Researcher: The nanobody covers a mostly helical face of YozA, a protein from Chloroflexota, where nonpolar side chains lie beside acidic ones and a short loop.

The target sequence is: MMVKEEVNPNLSFEDAERMATTFKGLADPTRLKILAVLLQGDACVSELAERVQISQSAVSHQLRLLRHLRFVSARREGQQIIYHIDDEHIEDLFMQAYAHGKHMESVAEER

The starting nanobody is: DVQLVESGGGLVQPGGSLRLSCAASESSFRIYLMAWYRQGPGEQRELVAVITSSGNSIYADSVKGRFTISRDNAKNMVYLLMSNLRPEDTAVYYCNRFLYTPWGQGTQVTVSS

Modelled complex:
């Protein structure tokens, strides 16, 4: 029987895999646009489809992934399913990624 | 839909301070990312600061160290404390959901001696 490492001064492979899964979940422009709308307020599939300008089936596909990753959750309101942000860390990650992107734009314009 | 009302603007001398307020009205859903923007005379609207629902924040380089964004989730309020104001901070300041349109009326801040 192999003995597990008790102290690891480096990032473990398991933690690196979890982090990679998180970033992979965010690494899509359409999915980020869906998240941007949800960060402005809860929404149903038809609202998301309209605001992101894609089909409802495409939105539903993306929401299934986001729910699996626990980035978003759903609740039923009458006959509608309403989606909302479930993990406060997504707010931070989205905000920082946006800020980094603006920094890169700013550097390019300084030439 | 959510209505956001800015207040607290005014005329202030260089080096002075102001605290802007943003009241969010009736909404059955949570708003996670809130932001302050500003638009100076003849300028494009620019982002000033963003705050998460838990209180983490980012700032435009031009205001870092001088401005502080904060929020009170129980009161549905967002604030912008502006310190060491400069003439170039003169603008209409807008509170809004991050990256959302349309905009409210804003509140005028004028920094002049």
């Amino acid at each position: 029987m192999m003995v597990k490492e008790e102290v690891n001064p480096n990032l473990s492979f398991e933690d690196a895999e979890r982090m990679a899964t998180t970033f992979k979940g965010l690494a899509d422009p359409t999915r980020l646009k869906i998240l941007a709308v949800l960060l402005q307020g809860d929404a149903c599939v038809s609202e998301l489809a309209e605001r992101v300008q894609i089909s409802q089936s495409a939105v539903s596909h993306q929401l299934r992934l986001l729910r699996h990753l626990r980035f978003v959750s759903a609740r039923r309101e009458g006959q509608q399913i309403i989606y909302h942000i479930d993990d406060e860390h997504i707010e931070d990650l989205f905000m920082q990624a946006y800020a980094h992107g603006k920094h890169m734009e700013s550097v390019a314009e300084e030439r | 839909d959510v209505q956001l009302v800015e207040s607290g603007g005014g005329l202030v001398q260089p080096g002075g301070s102001l605290r802007l307020s943003c009241a969010a009205s009736e909404s059955s859903f949570r708003i996670y990312l809130m932001a302050w923007y500003r638009q100076g005379p003849g300028e494009q609207r620019e982002l000033v600061a963003v705050i998460t629902s838990s209180g983490n924040s980012i700032y435009a380089d031009s205001v870092k160290g001088r401005f502080t964004i904060s929020r009170d989730n129980a009161k549905n309020m967002v604030y912008l404390l502006m310190s060491n104001l400069r003439p170039e901070d003169t603008a209409v300041y807008y509170c809004n959901r991050f990256l959302y349109t349309p905009w409210g009326q804003g509140t005028q801040v004028t920094v002049s001696s």

Modeller: Numbering runs sequentially along each chain, not by an antibody scheme. None of these binders has been made or assayed, so all structures and binding effects are predictions. Each candidate is built on and compared with the reference, the best design so far.

Researcher: Take L33R in the binder's CDR1. L33 rests against target L39 and E91, with a backbone hydrogen bond to L39. What does arginine do?

Modeller: Predicted affinity is much lower, and no reliable bound pose emerges. Although E91 offers an opposite charge, a long, charged side chain probably fits badly beside L39.

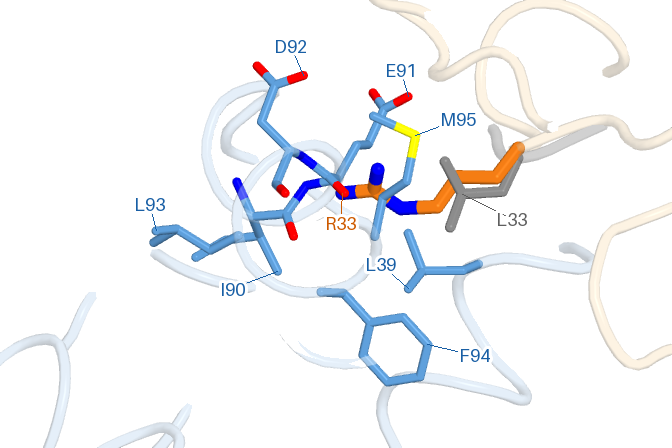
L33R laid onto the earlier design's pose near target L39, E91 and M95, with the old side chain gray, the new one orange and target residues blue. Dashes in these pictures mark polar contacts in a single prediction; the discussion ignores those that don't recur across predictions.

Researcher: What about I31P+T52S? Binder I31 only grazes target L39 and Q40, while T52 in CDR2 lies against E91, D92 and M95.

Modeller: The pair is predicted to be neutral, so the reference stays. P31 remains marginal. S52 keeps M95 and, like binder S54, gains a hydrogen bond to D92, perhaps offsetting the lost packing.

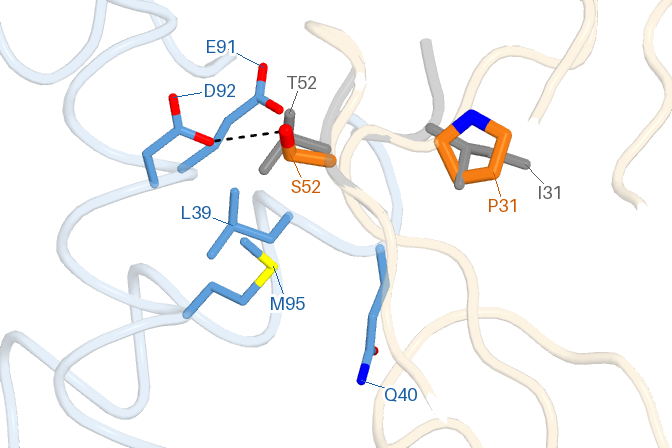
I31P+T52S with target L39, Q40, E91, D92 and M95.

Researcher: And L99E+Y100N in CDR3? L99 packs against target F94 and Y98 and hydrogen-bonds to Q40 through its backbone. Y100 touches Q40 and R51.

Modeller: That candidate is a far poorer predicted binder, with no dependable placement. A charge against two aromatic rings is plausibly costly, but the substitutions cannot be judged separately here.

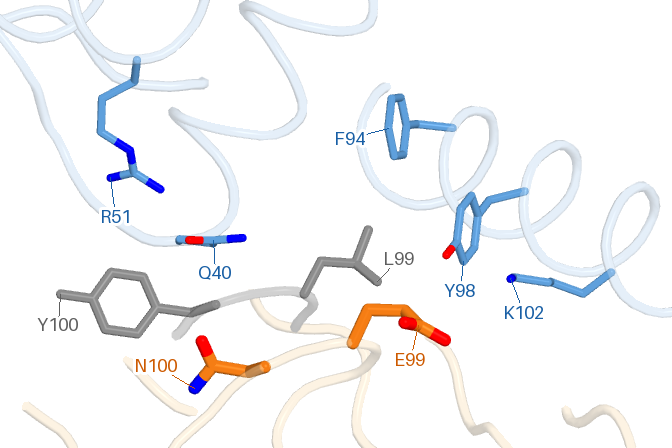
L99E+Y100N with target Q40, R51, F94 and Y98.

Researcher: How does I31K fare, given the isoleucine's light contact with target L39 and Q40?

Modeller: It is predicted to be strongly deleterious, and the pose becomes uncertain. So little contact does not explain this. The position may influence the shape of CDR1.

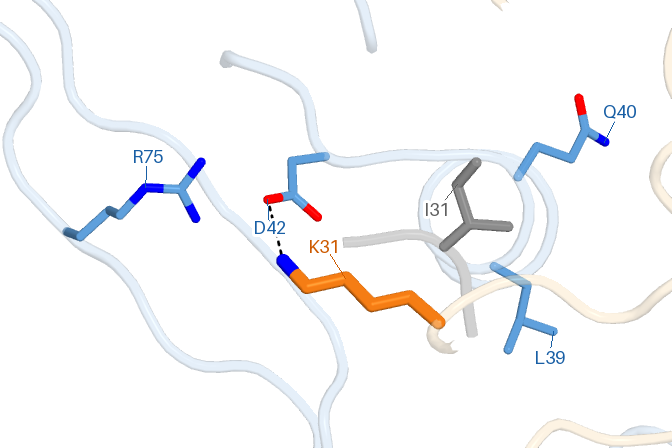
I31K with target L39, Q40, D42 and R75.

Researcher: Also in CDR1, binder F29 leans on D42 in the target's loop. What happens with F29H?

Modeller: Predicted affinity is higher, and this becomes the reference. H29 still meets D42, and binder L33 gains contact with M95, although Y32 and L33 lose their backbone hydrogen bonds to L39. A polar ring probably suits an acidic neighbor better than phenylalanine does.

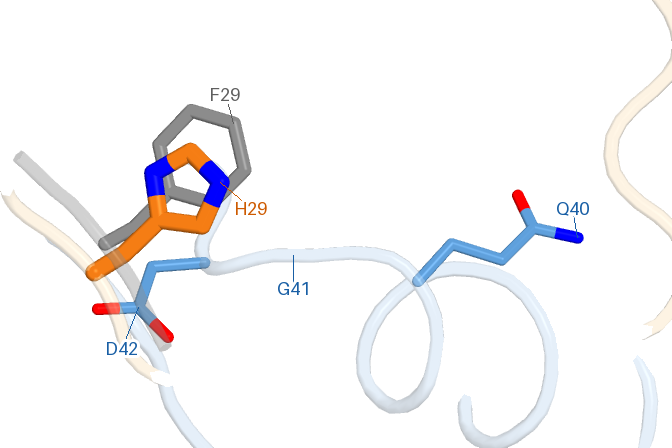
F29H with target Q40, G41 and D42.

Researcher: Binder Y32 now sits against target L39, I85 and E91 and hydrogen-bonds to the I85 backbone. What about Y32S?

Modeller: It gives a poorer predicted binder. Serine hydrogen-bonds to E91 and binder S54 picks up E88, but I85 is no longer reached and L33 loses M95. The ring seems necessary to span L39 and I85.

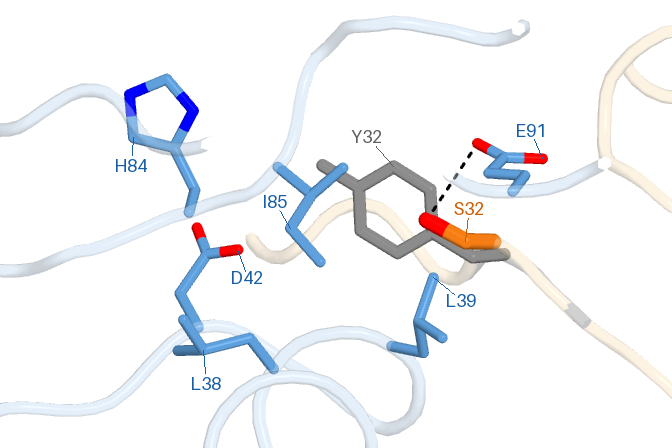
Y32S with target L39, I85 and E91.

Researcher: Consider S57V+R97S. Binder S57 in CDR2 hardly meets target M95. R97 in CDR3 packs against Q40 and hydrogen-bonds to its backbone.

Modeller: Predicted affinity is far lower, with no trustworthy pose. Serine is probably too short to replace arginine's hold on Q40, though the valine could also be responsible.

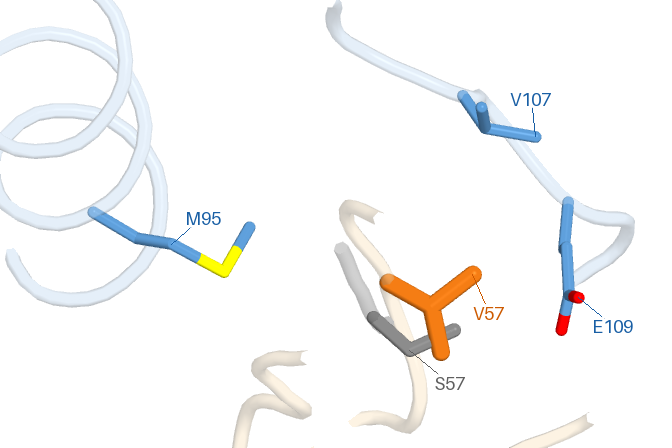
S57V, from the S57V+R97S candidate, with target M95, V107 and E109.

Researcher: In this reference, binder Y100 rests on target Q40. How does Y100Q compare?

Modeller: The substitution is predicted to be deleterious. Glutamine keeps the Q40 contact and adds a hydrogen bond to R51, so the contacts offer no clear cause. A broad, rigid ring may be worth more than an exposed hydrogen bond.

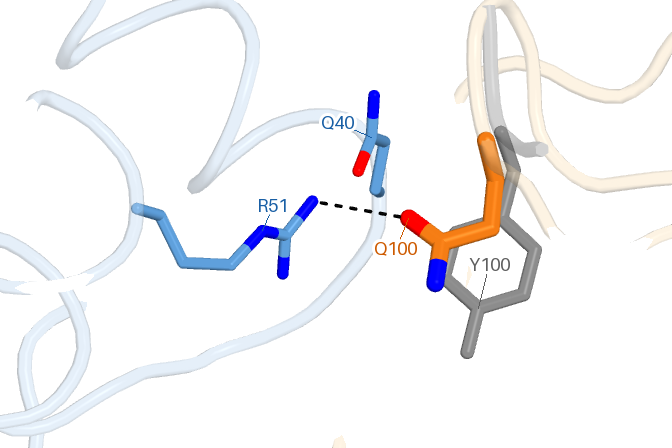
Y100Q with target Q40 and R51.

Researcher: And L33I+Y100S? Binder L33 touches target L39, E91 and M95, and Y100 touches Q40.

Modeller: Together they make a poorer predicted binder. I33 no longer reaches M95, while S100 still meets Q40. Binder F98 loses its hydrogen bond to Q40 and L99 loses F94, whereas T52 gains a bond to D92 and I58 touches Q96. The grip on the nonpolar patch appears looser, and either substitution could contribute.

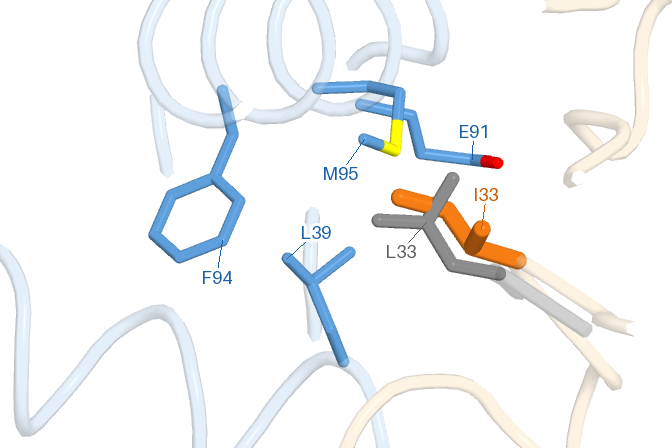
L33I, from the L33I+Y100S candidate, with target L39, E91, F94 and M95.

Researcher: Binder S53 in CDR2 hydrogen-bonds to target E91 through both backbone and side chain. What does S53T do?

Modeller: Predicted affinity is about the same, and the reference is unchanged. Threonine retains the hydroxyl and the hydrogen bonds. It adds packing against E91, apparently to little effect.

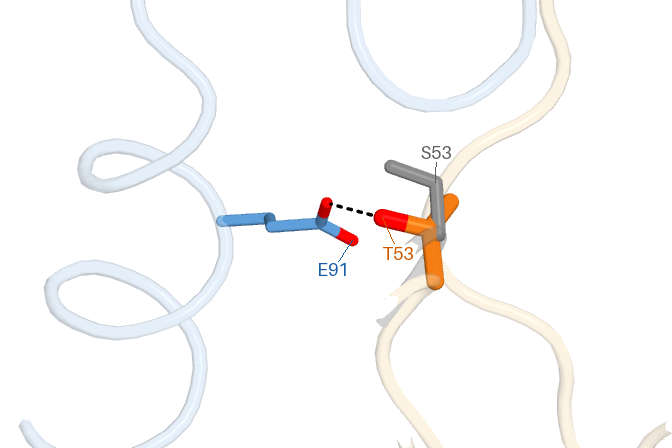
S53T with target E91.

Researcher: What about Y32F+S53T? Binder S53 has those bonds to target E91, and Y32 covers L39, I85 and E91 while bonding to the I85 backbone.

Modeller: This is a better predicted binder, and both substitutions enter the reference. F32 keeps the packing, gives up the I85 hydrogen bond and regains the backbone bond to L39. T53 behaves as before. Since S53T alone is predicted to be neutral, Y32F probably drives the gain, alone or with the threonine. Without its hydroxyl, the ring may settle better against L39 and I85.

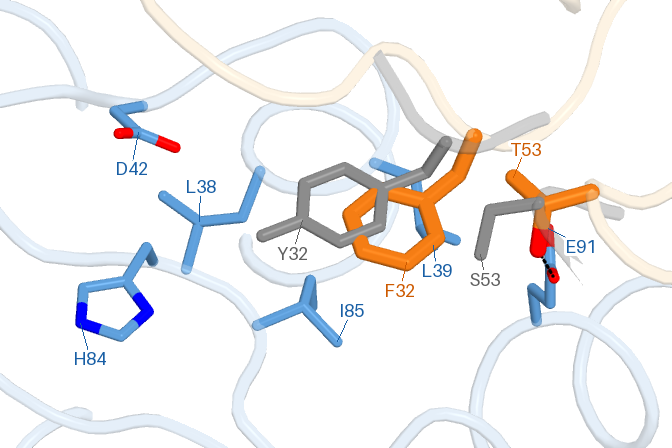
Y32F+S53T with target L39, I85 and E91.

Researcher: In CDR3, binder F98 lies against target F94 and Y98, and its backbone bonds to Q40. How does F98L fare?

Modeller: Predicted affinity is lower. Leucine preserves the Q40 bond and the Y98 contact but misses F94. Being nonpolar is seemingly not enough here without the reach of a ring.

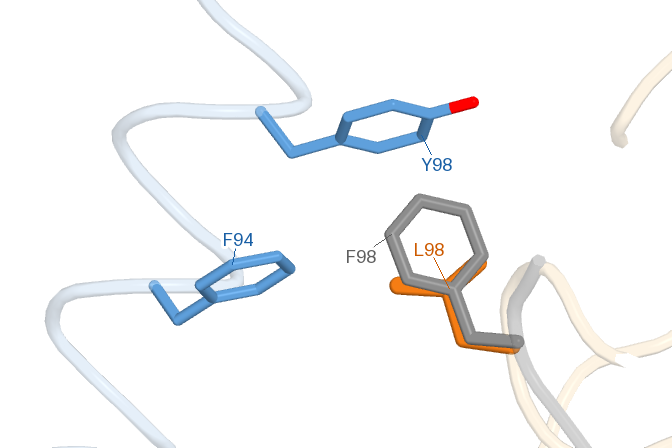
F98L with target F94 and Y98.

Researcher: Binder H29 currently touches target G41 and D42. What is the effect of H29S?

Modeller: It is predicted to be beneficial and is carried into the reference. Serine keeps those contacts and adds a hydrogen bond to the D42 backbone. The progression from phenylalanine through histidine to serine suggests that this loop prefers a small, polar partner that can approach its main chain.

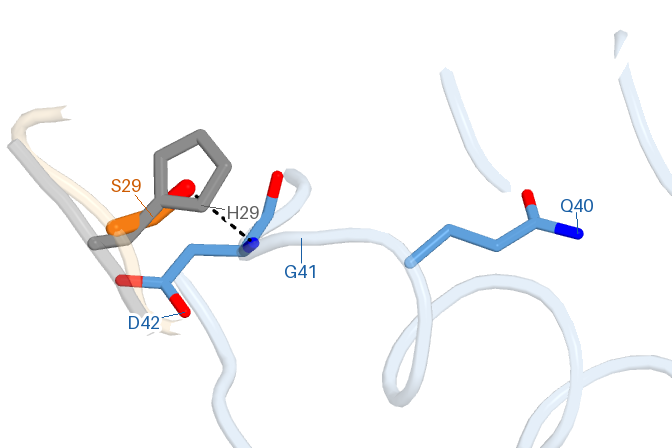
H29S with target Q40, G41 and D42.

Researcher: And Y59N, at the end of CDR2, where the tyrosine has no persistent contact with the target?

Modeller: That is predicted to be neutral and is not kept. Asparagine makes no lasting contact either, consistent with a position outside the interface.

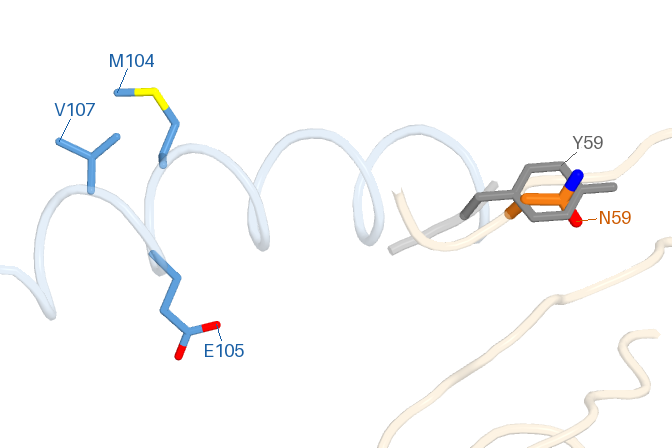
Y59N with target M104, E105 and V107.

Researcher: What about F32S? Binder F32 packs against target L39, I85 and E91, with a backbone bond to L39.

Modeller: The candidate is a much poorer predicted binder. Serine keeps the backbone bond and hydrogen-bonds to E91, but again fails to reach I85. Binder S29 loses G41 and its bond to D42, and a salt bridge from binder R30 to target E88 disappears. The ring probably positions the surrounding CDR1 as well as supplying packing.

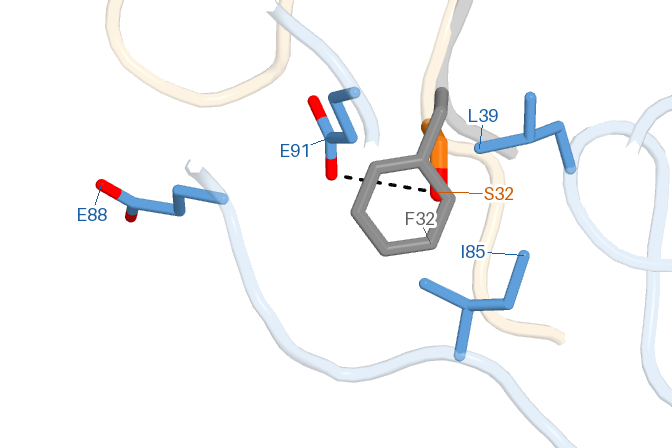
F32S with target L39, I85, E88 and E91.

Researcher: Binder V50, at the start of CDR2, touches target M95. What happens with V50W?

Modeller: Predicted affinity is much lower. Tryptophan extends to Y98 and A99, and binder L33 and T52 gain hydrogen bonds to E91 and D92. However, S29 loses its D42 bond, L99 loses F94 and Y100 loses its contact with R51. The bulky ring likely shifts the nanobody, so extra local contact comes at the expense of the fit elsewhere.

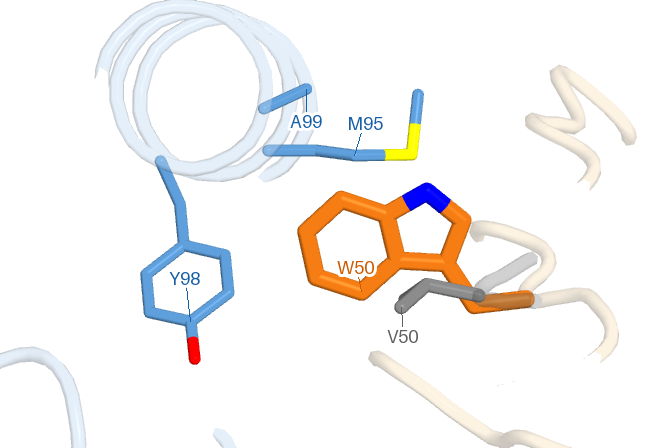
V50W with target M95, Y98 and A99.

Researcher: How about I31L, where the binder's isoleucine just brushes target L39 and Q40?

Modeller: It is predicted to be deleterious. Leucine has no stable target contact, and although L33 gains a backbone bond to E91, S29 comes away from G41 and D42. Position 31 may act through loop shape, with the restrictive isoleucine and proline suiting it better than leucine or lysine, though proline appears only alongside T52S.

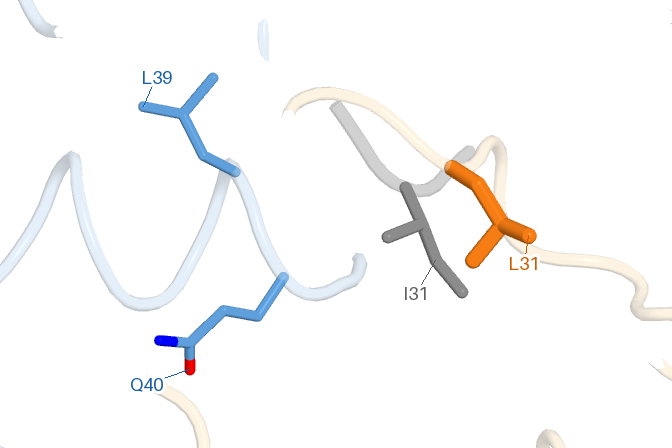
I31L with target L39 and Q40.

Researcher: In CDR2, binder N56 hydrogen-bonds to target D92. What does N56V do?

Modeller: It makes a far poorer predicted binder. Valine packs against M95 but has no side-chain donor for D92. Leaving that carboxylate without its partner probably costs more than the new packing returns.

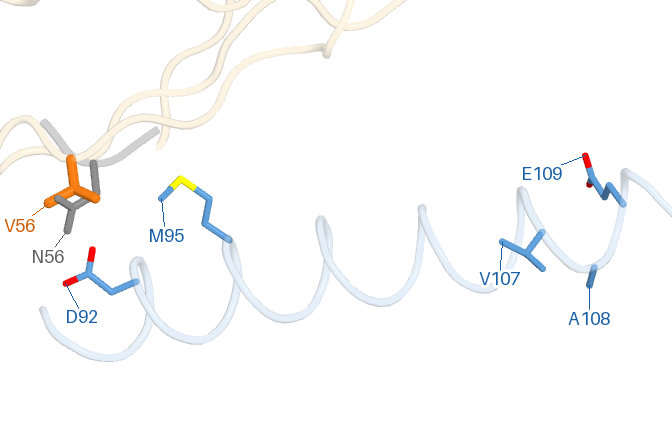
N56V with target D92 and M95.

Researcher: Which design comes out best overall?

Modeller: The one carrying F29S+Y32F+S53T relative to the start. Its predicted affinity is much higher, and its interface is modelled with confidence.

Its sequence is: DVQLVESGGGLVQPGGSLRLSCAASESSSRIFLMAWYRQGPGEQRELVAVITTSGNSIYADSVKGRFTISRDNAKNMVYLLMSNLRPEDTAVYYCNRFLYTPWGQGTQVTVSS

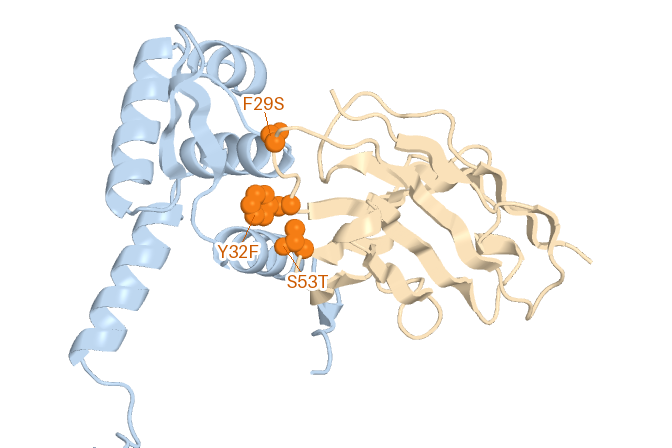
The whole final complex, with the target pale blue, the binder pale orange and side chains that differ from the start as orange spheres.

Researcher: So what does this target want from a binder?

Modeller: The predictions favor well-fitted nonpolar side chains over the hydrophobic surface. Binder position 32 wants an aromatic ring, preferably phenylalanine, against target L39 and I85. Binder L33 and a compact V50 meet M95, as do T52 and I58, while F98 and L99 cover target F94 and Y98.

Around that surface, they favor polar partners: serine at binder 29 for the D42 backbone, serine or threonine at 53 for E91, and asparagine at 56 for D92. The best model also has binder R30 pairing with E88, R97 holding Q40, and the Y100 ring against Q40 and R51. Isoleucine is worth keeping at 31 despite its slight contact.

The predictions argue against arginine at binder 33, lysine or leucine at 31, tryptophan at 50, valine at 56, and giving up the rings at 32, 98 or 100. Charge at 99 and shortening 97 are suspect too, though each appears only in a pair. An added hydrogen bond or contact is not expected to help when it displaces the packing that seats the nanobody.